# Mutations in an antibody Fv modelled against Listeria CheY

The starting design is an antibody Fv modelled against the chemotaxis protein CheY of Listeria monocytogenes serovar 1/2a. It lies across a helix, a strand and their adjoining loops, which it meets with all three heavy-chain CDRs and light-chain CDR-L3.

CheY sequence: MLKLLIVDDAMFMRTMIKNIVKDSDFEVVAEAENGLEAVKKYDEVKPDIVTLDITMPEMDGLEALAQIMAKDPSAKVIMCSAMGQQGMVVDAIKKGAKDFIVKPFQADRVLEALEKAAK

Starting Fv: VH: EVQLVESGGGLVQPGRSLRLSCAASGFTIDDYIMNWVRQAPGKGLEWVSGILTLIGRTSYADSVQGRFTISRDNGKNSLYLQMNSLRAEDTALYFCAKEDLEDGKGGSFDVWGQGTMVTVSS VL: QSELTQPRSVSGSPGQSVTISCTGSSSNSLAGLQVHWYQQHPGKAPKLLISGNSNRPSGVPDRFSGSKSGNTASLTISGLQAEDEADYYCQSLDVSTQTWVFGTGTDVTVL

Predicted structure:
Amino acid sequence: MLKLLIVDDAMFMRTMIKNIVKDSDFEVVAEAENGLEAVKKYDEVKPDIVTLDITMPEMDGLEALAQIMAKDPSAKVIMCSAMGQQGMVVDAIKKGAKDFIVKPFQADRVLEALEKAAK
Amino acid sequence: EVQLVESGGGLVQPGRSLRLSCAASGFTIDDYIMNWVRQAPGKGLEWVSGILTLIGRTSYADSVQGRFTISRDNGKNSLYLQMNSLRAEDTALYFCAKEDLEDGKGGSFDVWGQGTMVTVSS
Amino acid sequence: QSELTQPRSVSGSPGQSVTISCTGSSSNSLAGLQVHWYQQHPGKAPKLLISGNSNRPSGVPDRFSGSKSGNTASLTISGLQAEDEADYYCQSLDVSTQTWVFGTGTDVTVL
Repeated sequence: MLKLLIVDDAMFMRTMIKNIVKDSDFEVVAEAENGLEAVKKYDEVKPDIVTLDITMPEMDGLEALAQIMAKDPSAKVIMCSAMGQQGMVVDAIKKGAKDFIVKPFQADRVLEALEKAAK
Repeated sequence: EVQLVESGGGLVQPGRSLRLSCAASGFTIDDYIMNWVRQAPGKGLEWVSGILTLIGRTSYADSVQGRFTISRDNGKNSLYLQMNSLRAEDTALYFCAKEDLEDGKGGSFDVWGQGTMVTVSS
Repeated sequence: QSELTQPRSVSGSPGQSVTISCTGSSSNSLAGLQVHWYQQHPGKAPKLLISGNSNRPSGVPDRFSGSKSGNTASLTISGLQAEDEADYYCQSLDVSTQTWVFGTGTDVTVL
């Protein structure tokens, strides 16, 4: 089982990802509601992969990505975006994110992104 | 000057293949999401395919899924559309377009080429 | 299947205002989505006119304005001029496929 950290300030969105991955090779080992909590839980849990929402209170996903990548350049991070955030997605990939998924989530797209990034 | 120039259109028979090219100048496609949009004669606009050029992540309209392949060569600053198993309904003027990535404007197409015509007829 | 519905045609005299609607379907509401607008003159490529519901790109005259309320986006051309005679398309997300969709198109005639 690969360890998944889910980061999104909306509980509904975290629940959607949990439901998508429940019969997969990914086990949700932690959740975070903002970028500060994400950085902390990354260190505590040492996940194999992270799904990281772009827009969050306290610390947004781009800053959280930068801090995670600075601590662990091998981190495997998938950004979560709304349509209309494509510029932030490109910026995240330049900062080391492996891929992205778009809200509202499609199960096949989410699983494909997770599986490719985990390889 | 920011510019997109399509080429490779022509008359082909159903079931055959054609490869379209789009040369970009005045900007680097590496930083953008690039798209193909088509317009059948006398009809409206239809989105065909897009690619995030930095990592090669692609997407396709249902009408072309499995038959068309979008690709890029960042070194040549060029976008491609490989069109296989062509059908009469693929007859259209094919545009390449650049997405605007500015916050709040994402998904809009701010630069368009003039298009290249593909005619699929017996 | 998602479709953005526009009136087939609208017309107005020079100096008047026209409004073009763009309506989502019951299965693909525009509420919460961004809508973009394009102008296309005959034989020419589309040109971005409005992005993000209401943002006017540099070089687009201020007589063009966009708005959205619920499931309907609107493009308004105030002070209609002869050069505004063209086709107009809205564009937004097809939520079910996460792909782009254009509206059916509106032919604007200046009388």

All structures and binding outcomes here are computational estimates, and none has been measured. Numbering is sequential along each chain and follows no antibody scheme.

Heavy-chain Leu52, Leu54 and Ile55 gather around CheY Ile93. Two salt bridges flank this hydrophobic cluster, joining heavy-chain Asp31 to CheY Lys94 and heavy-chain Arg57 to CheY Asp99. Heavy-chain Ile33 and Leu101 rest against CheY Gln86. Light-chain Leu93 and Trp100 cover CheY Met83, while light-chain Val95, Ser96 and Gln98 engage the CheY stretch from Val102 to Gln106.

Each candidate is made from, and compared with, the best design so far, called the parent.

## Heavy-chain p.Leu54Ile

With heavy-chain p.Leu54Ile in CDR-H2, the candidate scores below the parent. Isoleucine touches CheY Ile93 and Lys94, as leucine does. Elsewhere, heavy-chain Arg57 and Gly104 gain hydrogen bonds to the CheY backbone, and light-chain Gln98 loses its packing against CheY Gln106. These mixed changes do not clearly explain the decline.

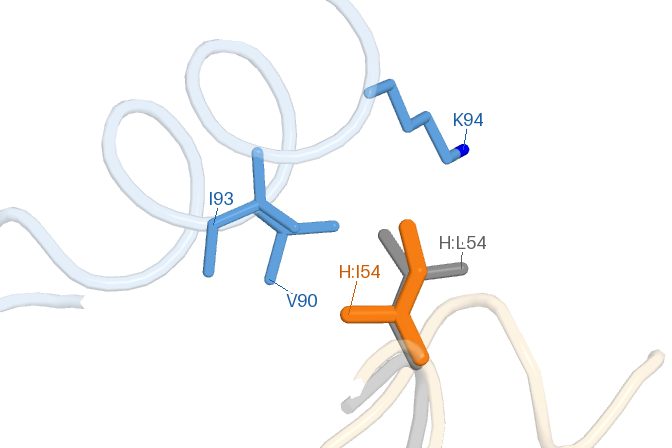
Heavy-chain p.Leu54Ile, with the old side chain in gray, the new one in orange, and CheY Val90, Ile93 and Lys94 in blue. Throughout, dashed lines are the polar contacts of just the one model drawn; some don't hold up in repeat predictions, and the text doesn't count them.

## Heavy-chain p.Asp31Trp

Heavy-chain p.Asp31Trp in CDR-H1 scores level with the parent and is not kept. The salt bridge to CheY Lys94 gives way to tryptophan packing against the same lysine, and light-chain Val95 gains contact with CheY Gln106. An aromatic ring can lie along a lysine side chain, which may compensate for the lost charge pair.

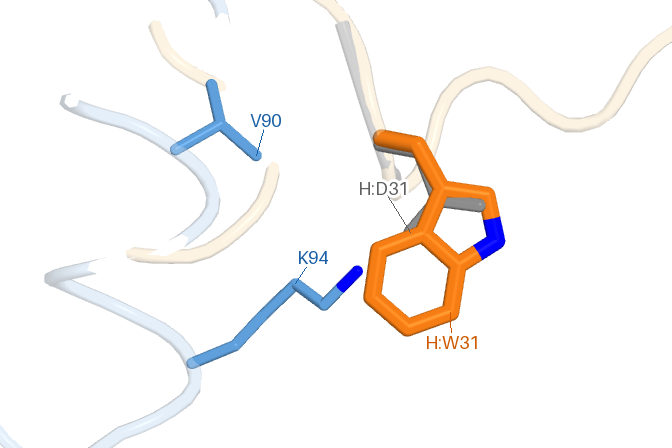
Heavy-chain p.Asp31Trp beside CheY Val90 and Lys94.

## Heavy-chain p.Ile33Leu/p.Glu99Lys

The heavy-chain pair p.Ile33Leu/p.Glu99Lys scores far below the parent. Both original residues face CheY Gln86, the isoleucine packing against it and the glutamate only grazing it. The candidate cannot be placed reliably on CheY, so its contacts are unknown. The altered branching, the charge reversal or both could be responsible.

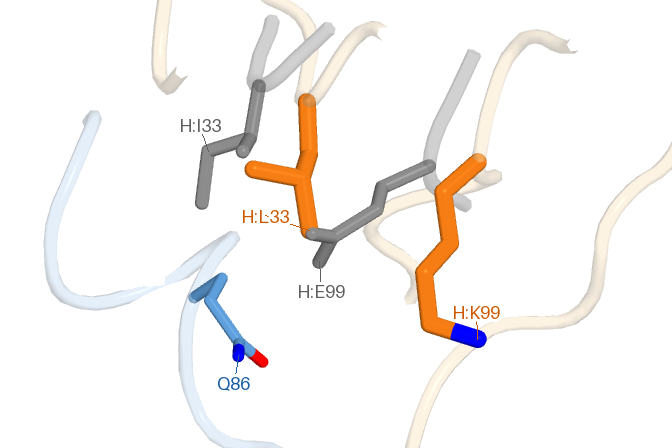
Heavy-chain p.Ile33Leu/p.Glu99Lys with CheY Gln86.

## Heavy-chain p.Ile29Leu

The candidate carrying heavy-chain p.Ile29Leu scores about the same as the parent, which stays in place. Neither residue at this CDR-H1 position makes lasting contact with CheY, consistent with a tolerated exchange outside the interface. Light-chain Val95 gains a backbone hydrogen bond to CheY Gln106, while heavy-chain Leu101 loses contact with CheY Gly87.

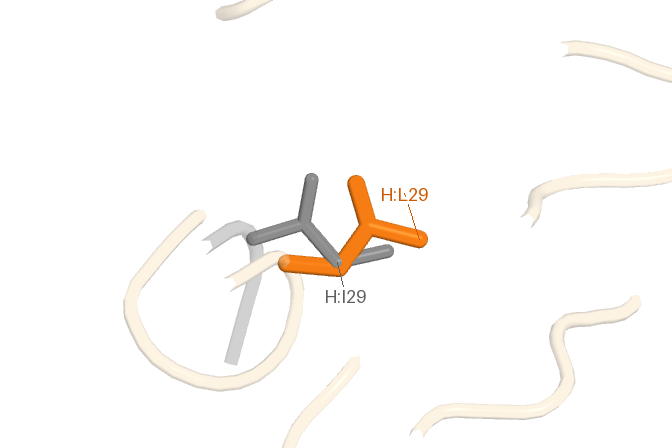
Heavy-chain p.Ile29Leu, with no CheY residue near enough to be drawn.

## Heavy-chain p.Gly107Tyr

Heavy-chain p.Gly107Tyr puts the score far below the parent's. The CDR-H3 glycine just brushes CheY Gln86, and with tyrosine no dependable binding arrangement emerges. Glycine takes little room and permits unusual backbone angles, so a large ring may crowd the interface or distort the loop.

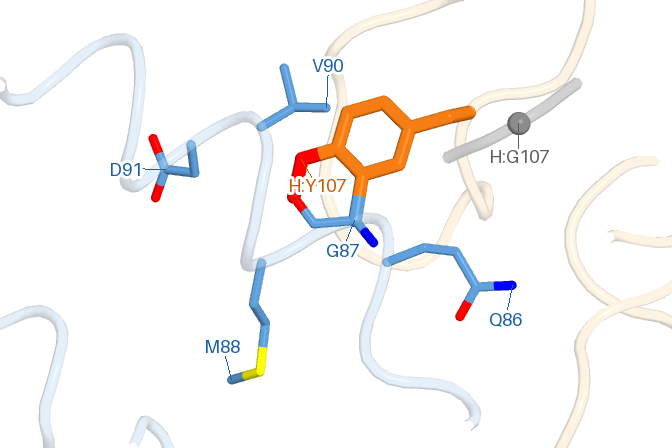
Heavy-chain p.Gly107Tyr near CheY Gln86, Gly87 and Met88, with the parent overlaid on the new pose.

## Heavy-chain p.Asp103Phe/light-chain p.Gln98Trp

Together, heavy-chain p.Asp103Phe/light-chain p.Gln98Trp score far below the parent, and the Fv's position becomes uncertain. In the parent, heavy-chain Asp103 has no consistent partner on CheY, whereas light-chain Gln98 hydrogen-bonds to the backbone of CheY Val102 and Pro104. Tryptophan cannot reproduce an amide's bonding pattern, which is a plausible cause, although the two mutations are not tested apart.

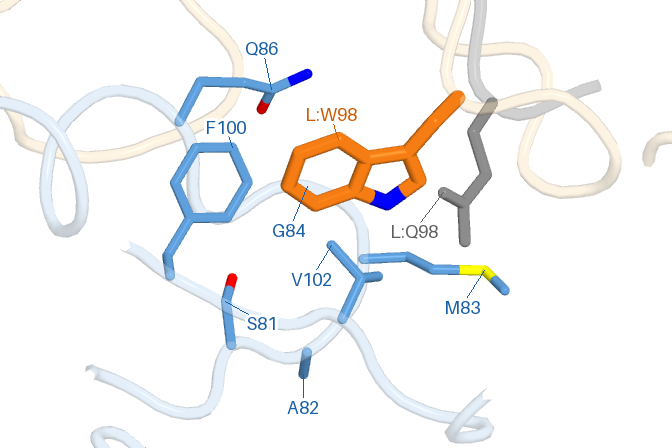
Light-chain p.Gln98Trp near CheY Met83, Phe100 and Val102, with the parent overlaid on the new pose.

## Heavy-chain p.Arg57Asn

On its own, heavy-chain p.Arg57Asn scores far below the parent. The arginine lies against CheY Asp99 and Phe100 and forms a salt bridge with the aspartate; the asparagine candidate yields no trustworthy complex. A short, neutral side chain probably supplies neither the reach nor the charge, and removing a possible repulsion with nearby CheY Arg109 does not appear to compensate.

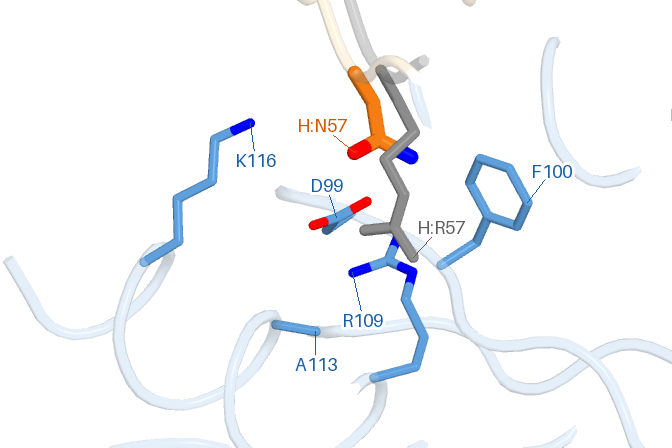
Heavy-chain p.Arg57Asn with CheY Asp99, Phe100 and Arg109.

## Heavy-chain p.Leu54Asp/p.Gly106Leu

Heavy-chain p.Leu54Asp/p.Gly106Leu also scores far below the parent. The original leucine covers CheY Ile93 and Lys94, and the glycine lightly meets CheY Gly84 and Gln86. The new placement is too uncertain for contacts to be read. A carboxylate beside hydrophobic CheY Ile93 could be costly, as could added bulk in CDR-H3, but their effects cannot be separated.

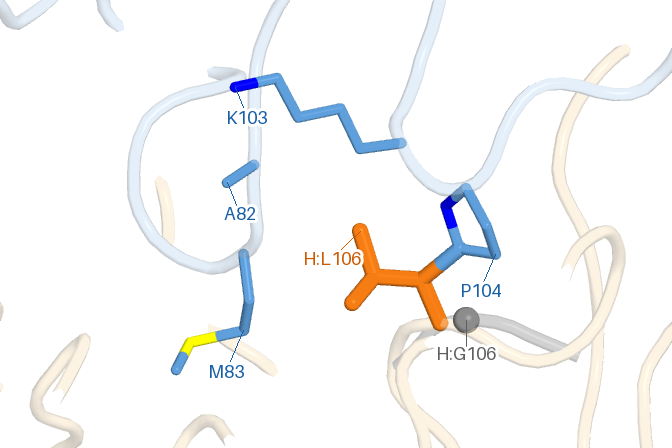
Heavy-chain p.Gly106Leu near CheY Ala82, Met83, Lys103 and Pro104, with the parent overlaid on the new pose.

## Heavy-chain p.Leu54Arg/light-chain p.Gln34Thr

The combination heavy-chain p.Leu54Arg/light-chain p.Gln34Thr scores above the parent and replaces it. Arginine preserves the packing against CheY Ile93 and Lys94, presumably through its long aliphatic stem, despite bringing a positive charge near the lysine. In CDR-L1, glutamine's faint contact with CheY Gly84 disappears, and threonine finds no steady partner. Light-chain Val95 also loses contact with CheY Pro104. The contacts offer no evident reason for the gain, and neither mutation can be credited alone.

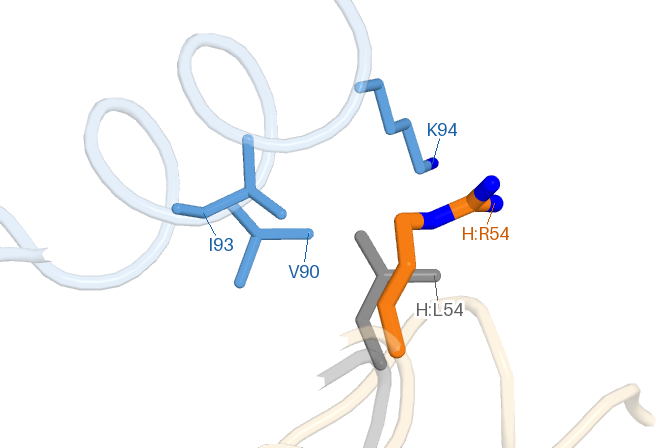
Heavy-chain p.Leu54Arg beside CheY Val90, Ile93 and Lys94.

## Heavy-chain p.Asp100Asn/light-chain p.Trp100Tyr

Heavy-chain p.Asp100Asn/light-chain p.Trp100Tyr scores on a par with the new parent and is set aside. The heavy-chain position has no stable CheY contact before or after. In CDR-L3, tryptophan's packing against CheY Met83 is traded for a hydrogen bond from tyrosine to CheY Gln86. Heavy-chain Gly104 also gains backbone hydrogen bonds with CheY Gly87 and Met88. The gains and losses may roughly cancel.

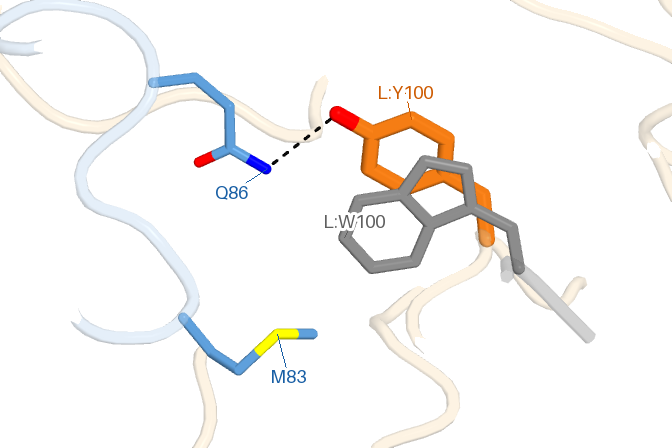
Light-chain p.Trp100Tyr with CheY Met83 and Gln86.

## Heavy-chain p.Arg54Ile/light-chain p.Trp100Tyr

With heavy-chain p.Arg54Ile/light-chain p.Trp100Tyr, the score is essentially unchanged and the parent stands. Isoleucine keeps the contacts with CheY Ile93 and Lys94 without arginine's like charge. Here tyrosine both retains tryptophan's contact with CheY Met83 and hydrogen-bonds to CheY Gln86, which also bonds to heavy-chain Glu99. Heavy-chain Asp31, however, stops packing against CheY Lys94.

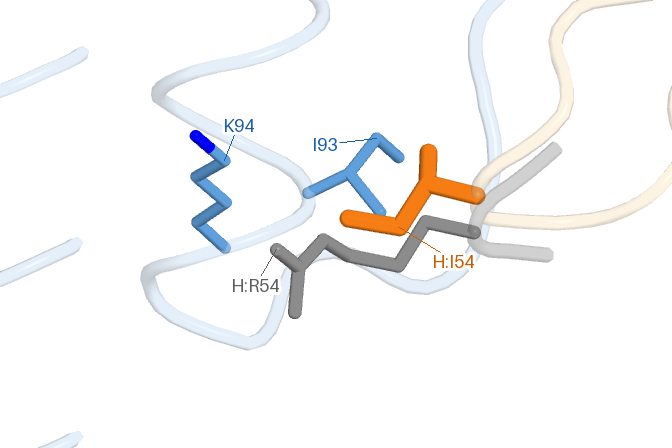
Heavy-chain p.Arg54Ile beside CheY Ile93 and Lys94.

## Heavy-chain p.Arg54Ile/light-chain p.Leu93Ser

The candidate with heavy-chain p.Arg54Ile/light-chain p.Leu93Ser probably scores below the parent and is not adopted. Both positions keep their partners: isoleucine meets CheY Ile93 and Lys94, and the smaller serine still reaches CheY Met83. Heavy-chain Gly104, Lys105 and Gly106 add backbone hydrogen bonds to the CheY loop at Gly84 and Gln85, so the contacts leave the likely decline unexplained.

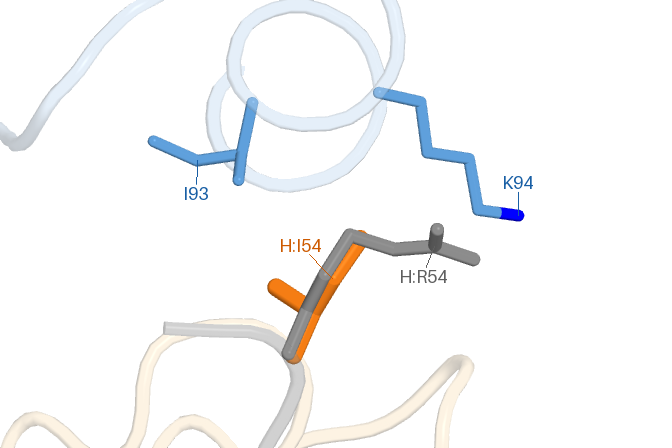
Heavy-chain p.Arg54Ile in this candidate, with CheY Ile93 and Lys94.

## Heavy-chain p.Arg54Ile

Alone, heavy-chain p.Arg54Ile scores below the parent. Contact with CheY Ile93 and Lys94 persists and CDR-H3 gains backbone hydrogen bonds, but heavy-chain Asp31 again loses its packing against the lysine. Isoleucine now trails both leucine and arginine here, suggesting that branching next to the backbone fits poorly. Since the same mutation scores level when joined by light-chain p.Trp100Tyr, that tyrosine may offset the cost.

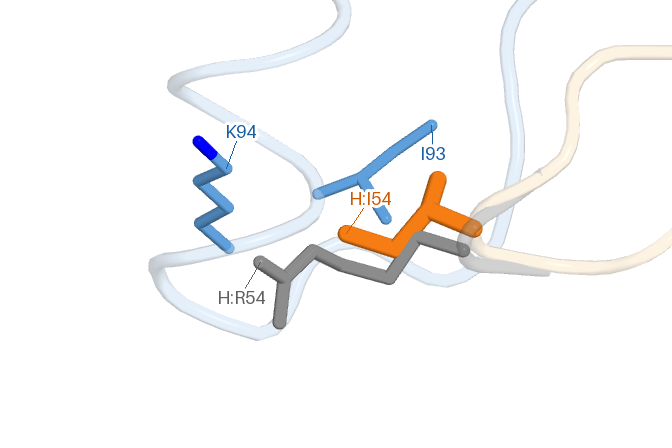
Heavy-chain p.Arg54Ile as a single mutation, next to CheY Ile93 and Lys94.

## Heavy-chain p.Arg54Tyr/p.Arg57Trp

Heavy-chain p.Arg54Tyr/p.Arg57Trp roughly matches the parent's score and is not carried forward. Tyrosine keeps the contact with CheY Lys94 but loses CheY Ile93. Tryptophan gives up the salt bridge to CheY Asp99 and instead spreads over CheY Ile93, Lys98, Asp99 and Phe100. Set against the asparagine result, this suggests that broad packing can substitute for charge at heavy-chain position 57, at least alongside the tyrosine.

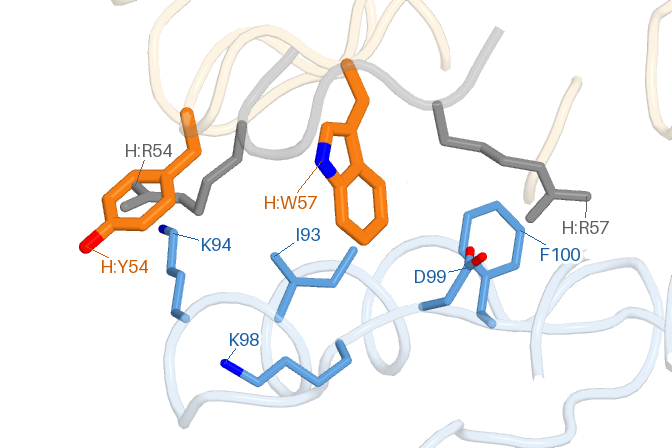
Heavy-chain p.Arg54Tyr/p.Arg57Trp with CheY Ile93, Lys94, Lys98, Asp99 and Phe100.

## Heavy-chain p.Ile55Arg/p.Gly106Asn

After heavy-chain p.Ile55Arg/p.Gly106Asn, the score falls far below the parent's. The parent's isoleucine sits against CheY Ile93 and Asp99, and its glycine skims CheY Gly84 and Gln86; the candidate has no well-defined placement. A charge within the hydrophobic cluster or a less flexible CDR-H3 could each account for this.

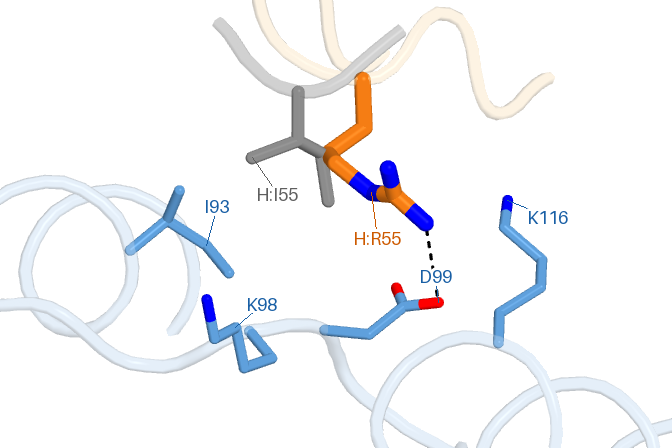
Heavy-chain p.Ile55Arg with CheY Ile93, Lys98, Asp99 and Lys116.

## Light-chain p.Thr34Asp/p.Trp100Tyr

Light-chain p.Thr34Asp/p.Trp100Tyr scores above the parent, and both mutations are carried forward. Aspartate, like threonine, makes no persistent contact with CheY. Tyrosine exchanges tryptophan's packing against CheY Met83 for a hydrogen bond to CheY Gln86. Backbone hydrogen bonds form from heavy-chain Gly104 to CheY Gly87 and Met88, and from heavy-chain Lys105 to CheY Gly87.

This polar network may seat CDR-H3 better. Much of it also appears in an earlier tyrosine candidate that scores level, however, so the gain can be assigned only to the pair.

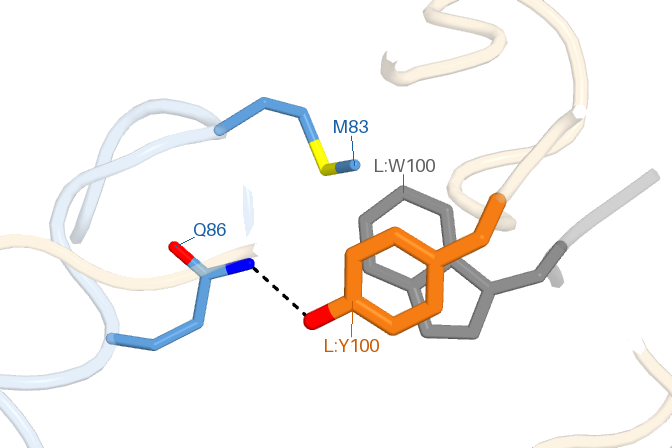
Light-chain p.Trp100Tyr beside CheY Met83 and Gln86.

## Light-chain p.Leu93Ser

Carrying light-chain p.Leu93Ser, the candidate scores above the parent and takes its place. Leucine packs against CheY Met83, whereas serine hardly reaches it, and light-chain Gln98 also leaves that methionine. Meanwhile, light-chain Val95 regains contact with CheY Pro104, and the backbone of light-chain Ser96 hydrogen-bonds to CheY Gln106. The smaller residue may let CDR-L3 settle toward this end of the site. Its earlier, probably unfavorable appearance includes heavy-chain p.Arg54Ile, which lowers the score by itself.

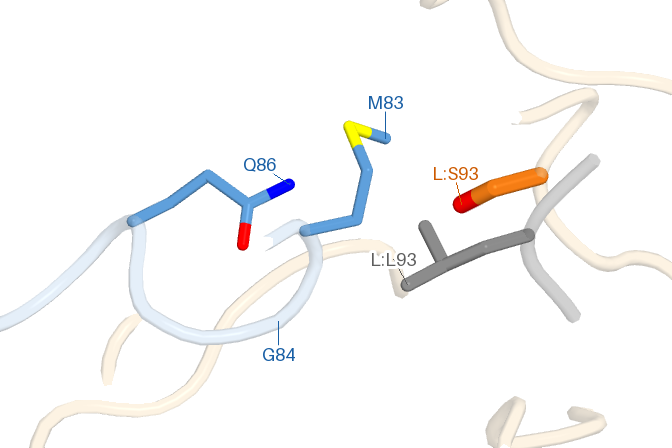
Light-chain p.Leu93Ser with CheY Met83, Gly84 and Gln86.

## Heavy-chain p.Asp31Tyr/p.Ile55Met

Heavy-chain p.Asp31Tyr/p.Ile55Met scores far below the parent. It replaces both the aspartate that pairs with CheY Lys94 and the isoleucine that rests on CheY Ile93 and Asp99, and no reliable complex results. The earlier tolerance of tryptophan at heavy-chain position 31 points tentatively to the methionine, but neither mutation is isolated.

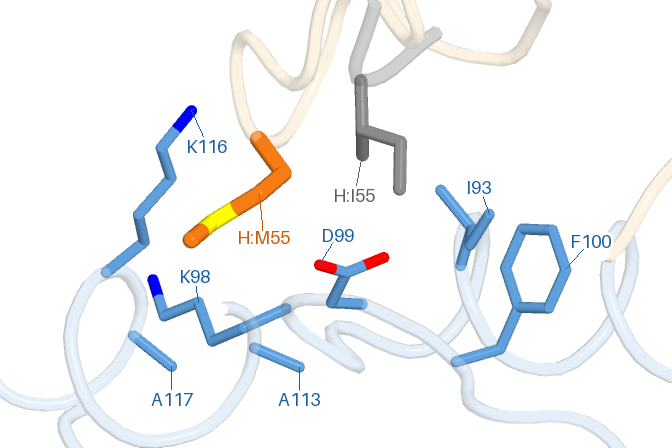
Heavy-chain p.Ile55Met with CheY Ile93, Lys98, Asp99 and Phe100.

## The resulting design and what CheY favors

The best design overall is the light-chain p.Leu93Ser candidate, which scores far above the starting Fv in predicted binding. Relative to the start, it carries heavy-chain p.Leu54Arg and light-chain p.Gln34Asp/p.Leu93Ser/p.Trp100Tyr.

Final Fv: VH: EVQLVESGGGLVQPGRSLRLSCAASGFTIDDYIMNWVRQAPGKGLEWVSGILTRIGRTSYADSVQGRFTISRDNGKNSLYLQMNSLRAEDTALYFCAKEDLEDGKGGSFDVWGQGTMVTVSS VL: QSELTQPRSVSGSPGQSVTISCTGSSSNSLAGLDVHWYQQHPGKAPKLLISGNSNRPSGVPDRFSGSKSGNTASLTISGLQAEDEADYYCQSSDVSTQTYVFGTGTDVTVL

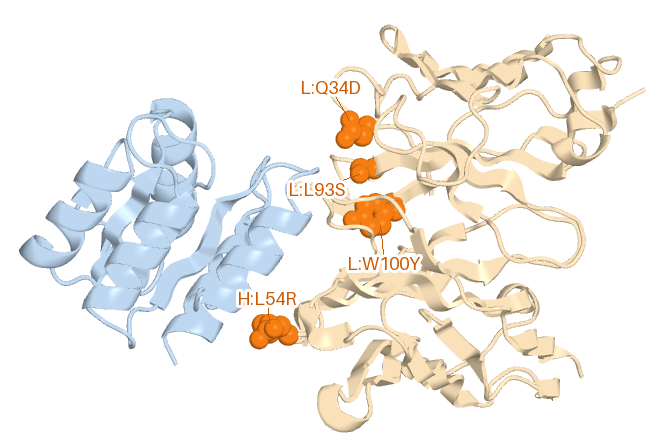
The whole final complex, with CheY in pale blue, the Fv in pale orange and the side chains that differ from the start as orange spheres.

The predictions favor a CDR-H2 that covers the CheY surface around Ile93 and Phe100, with hydrophobic heavy-chain Leu52 and Ile55 retained. Heavy-chain position 54 does better with arginine or leucine than with isoleucine. Heavy-chain position 57 appears to need a large side chain, either arginine pairing with CheY Asp99 or possibly tryptophan packing broadly. Heavy-chain position 31 can meet CheY Lys94 with aspartate or tryptophan.

Around CheY Gln86 to Val90, the favored arrangement combines packing by heavy-chain Ile33 and Leu101 with backbone hydrogen bonds from a glycine-rich CDR-H3. Light-chain Tyr100 bonds to CheY Gln86 and is favored together with light-chain Asp34. A small light-chain Ser93 suits that background, while light-chain Val95, Ser96 and Gln98 hold the CheY stretch from Val102 to Gln106. Extensive packing against CheY Met83 appears dispensable.

The predictions argue most directly against heavy-chain Asn57, Tyr107 and Ile54. On the weaker evidence of paired mutations, they also discourage replacing heavy-chain Ile55, heavy-chain Gly106 or light-chain Gln98, and altering heavy-chain Ile33 and Glu99 together.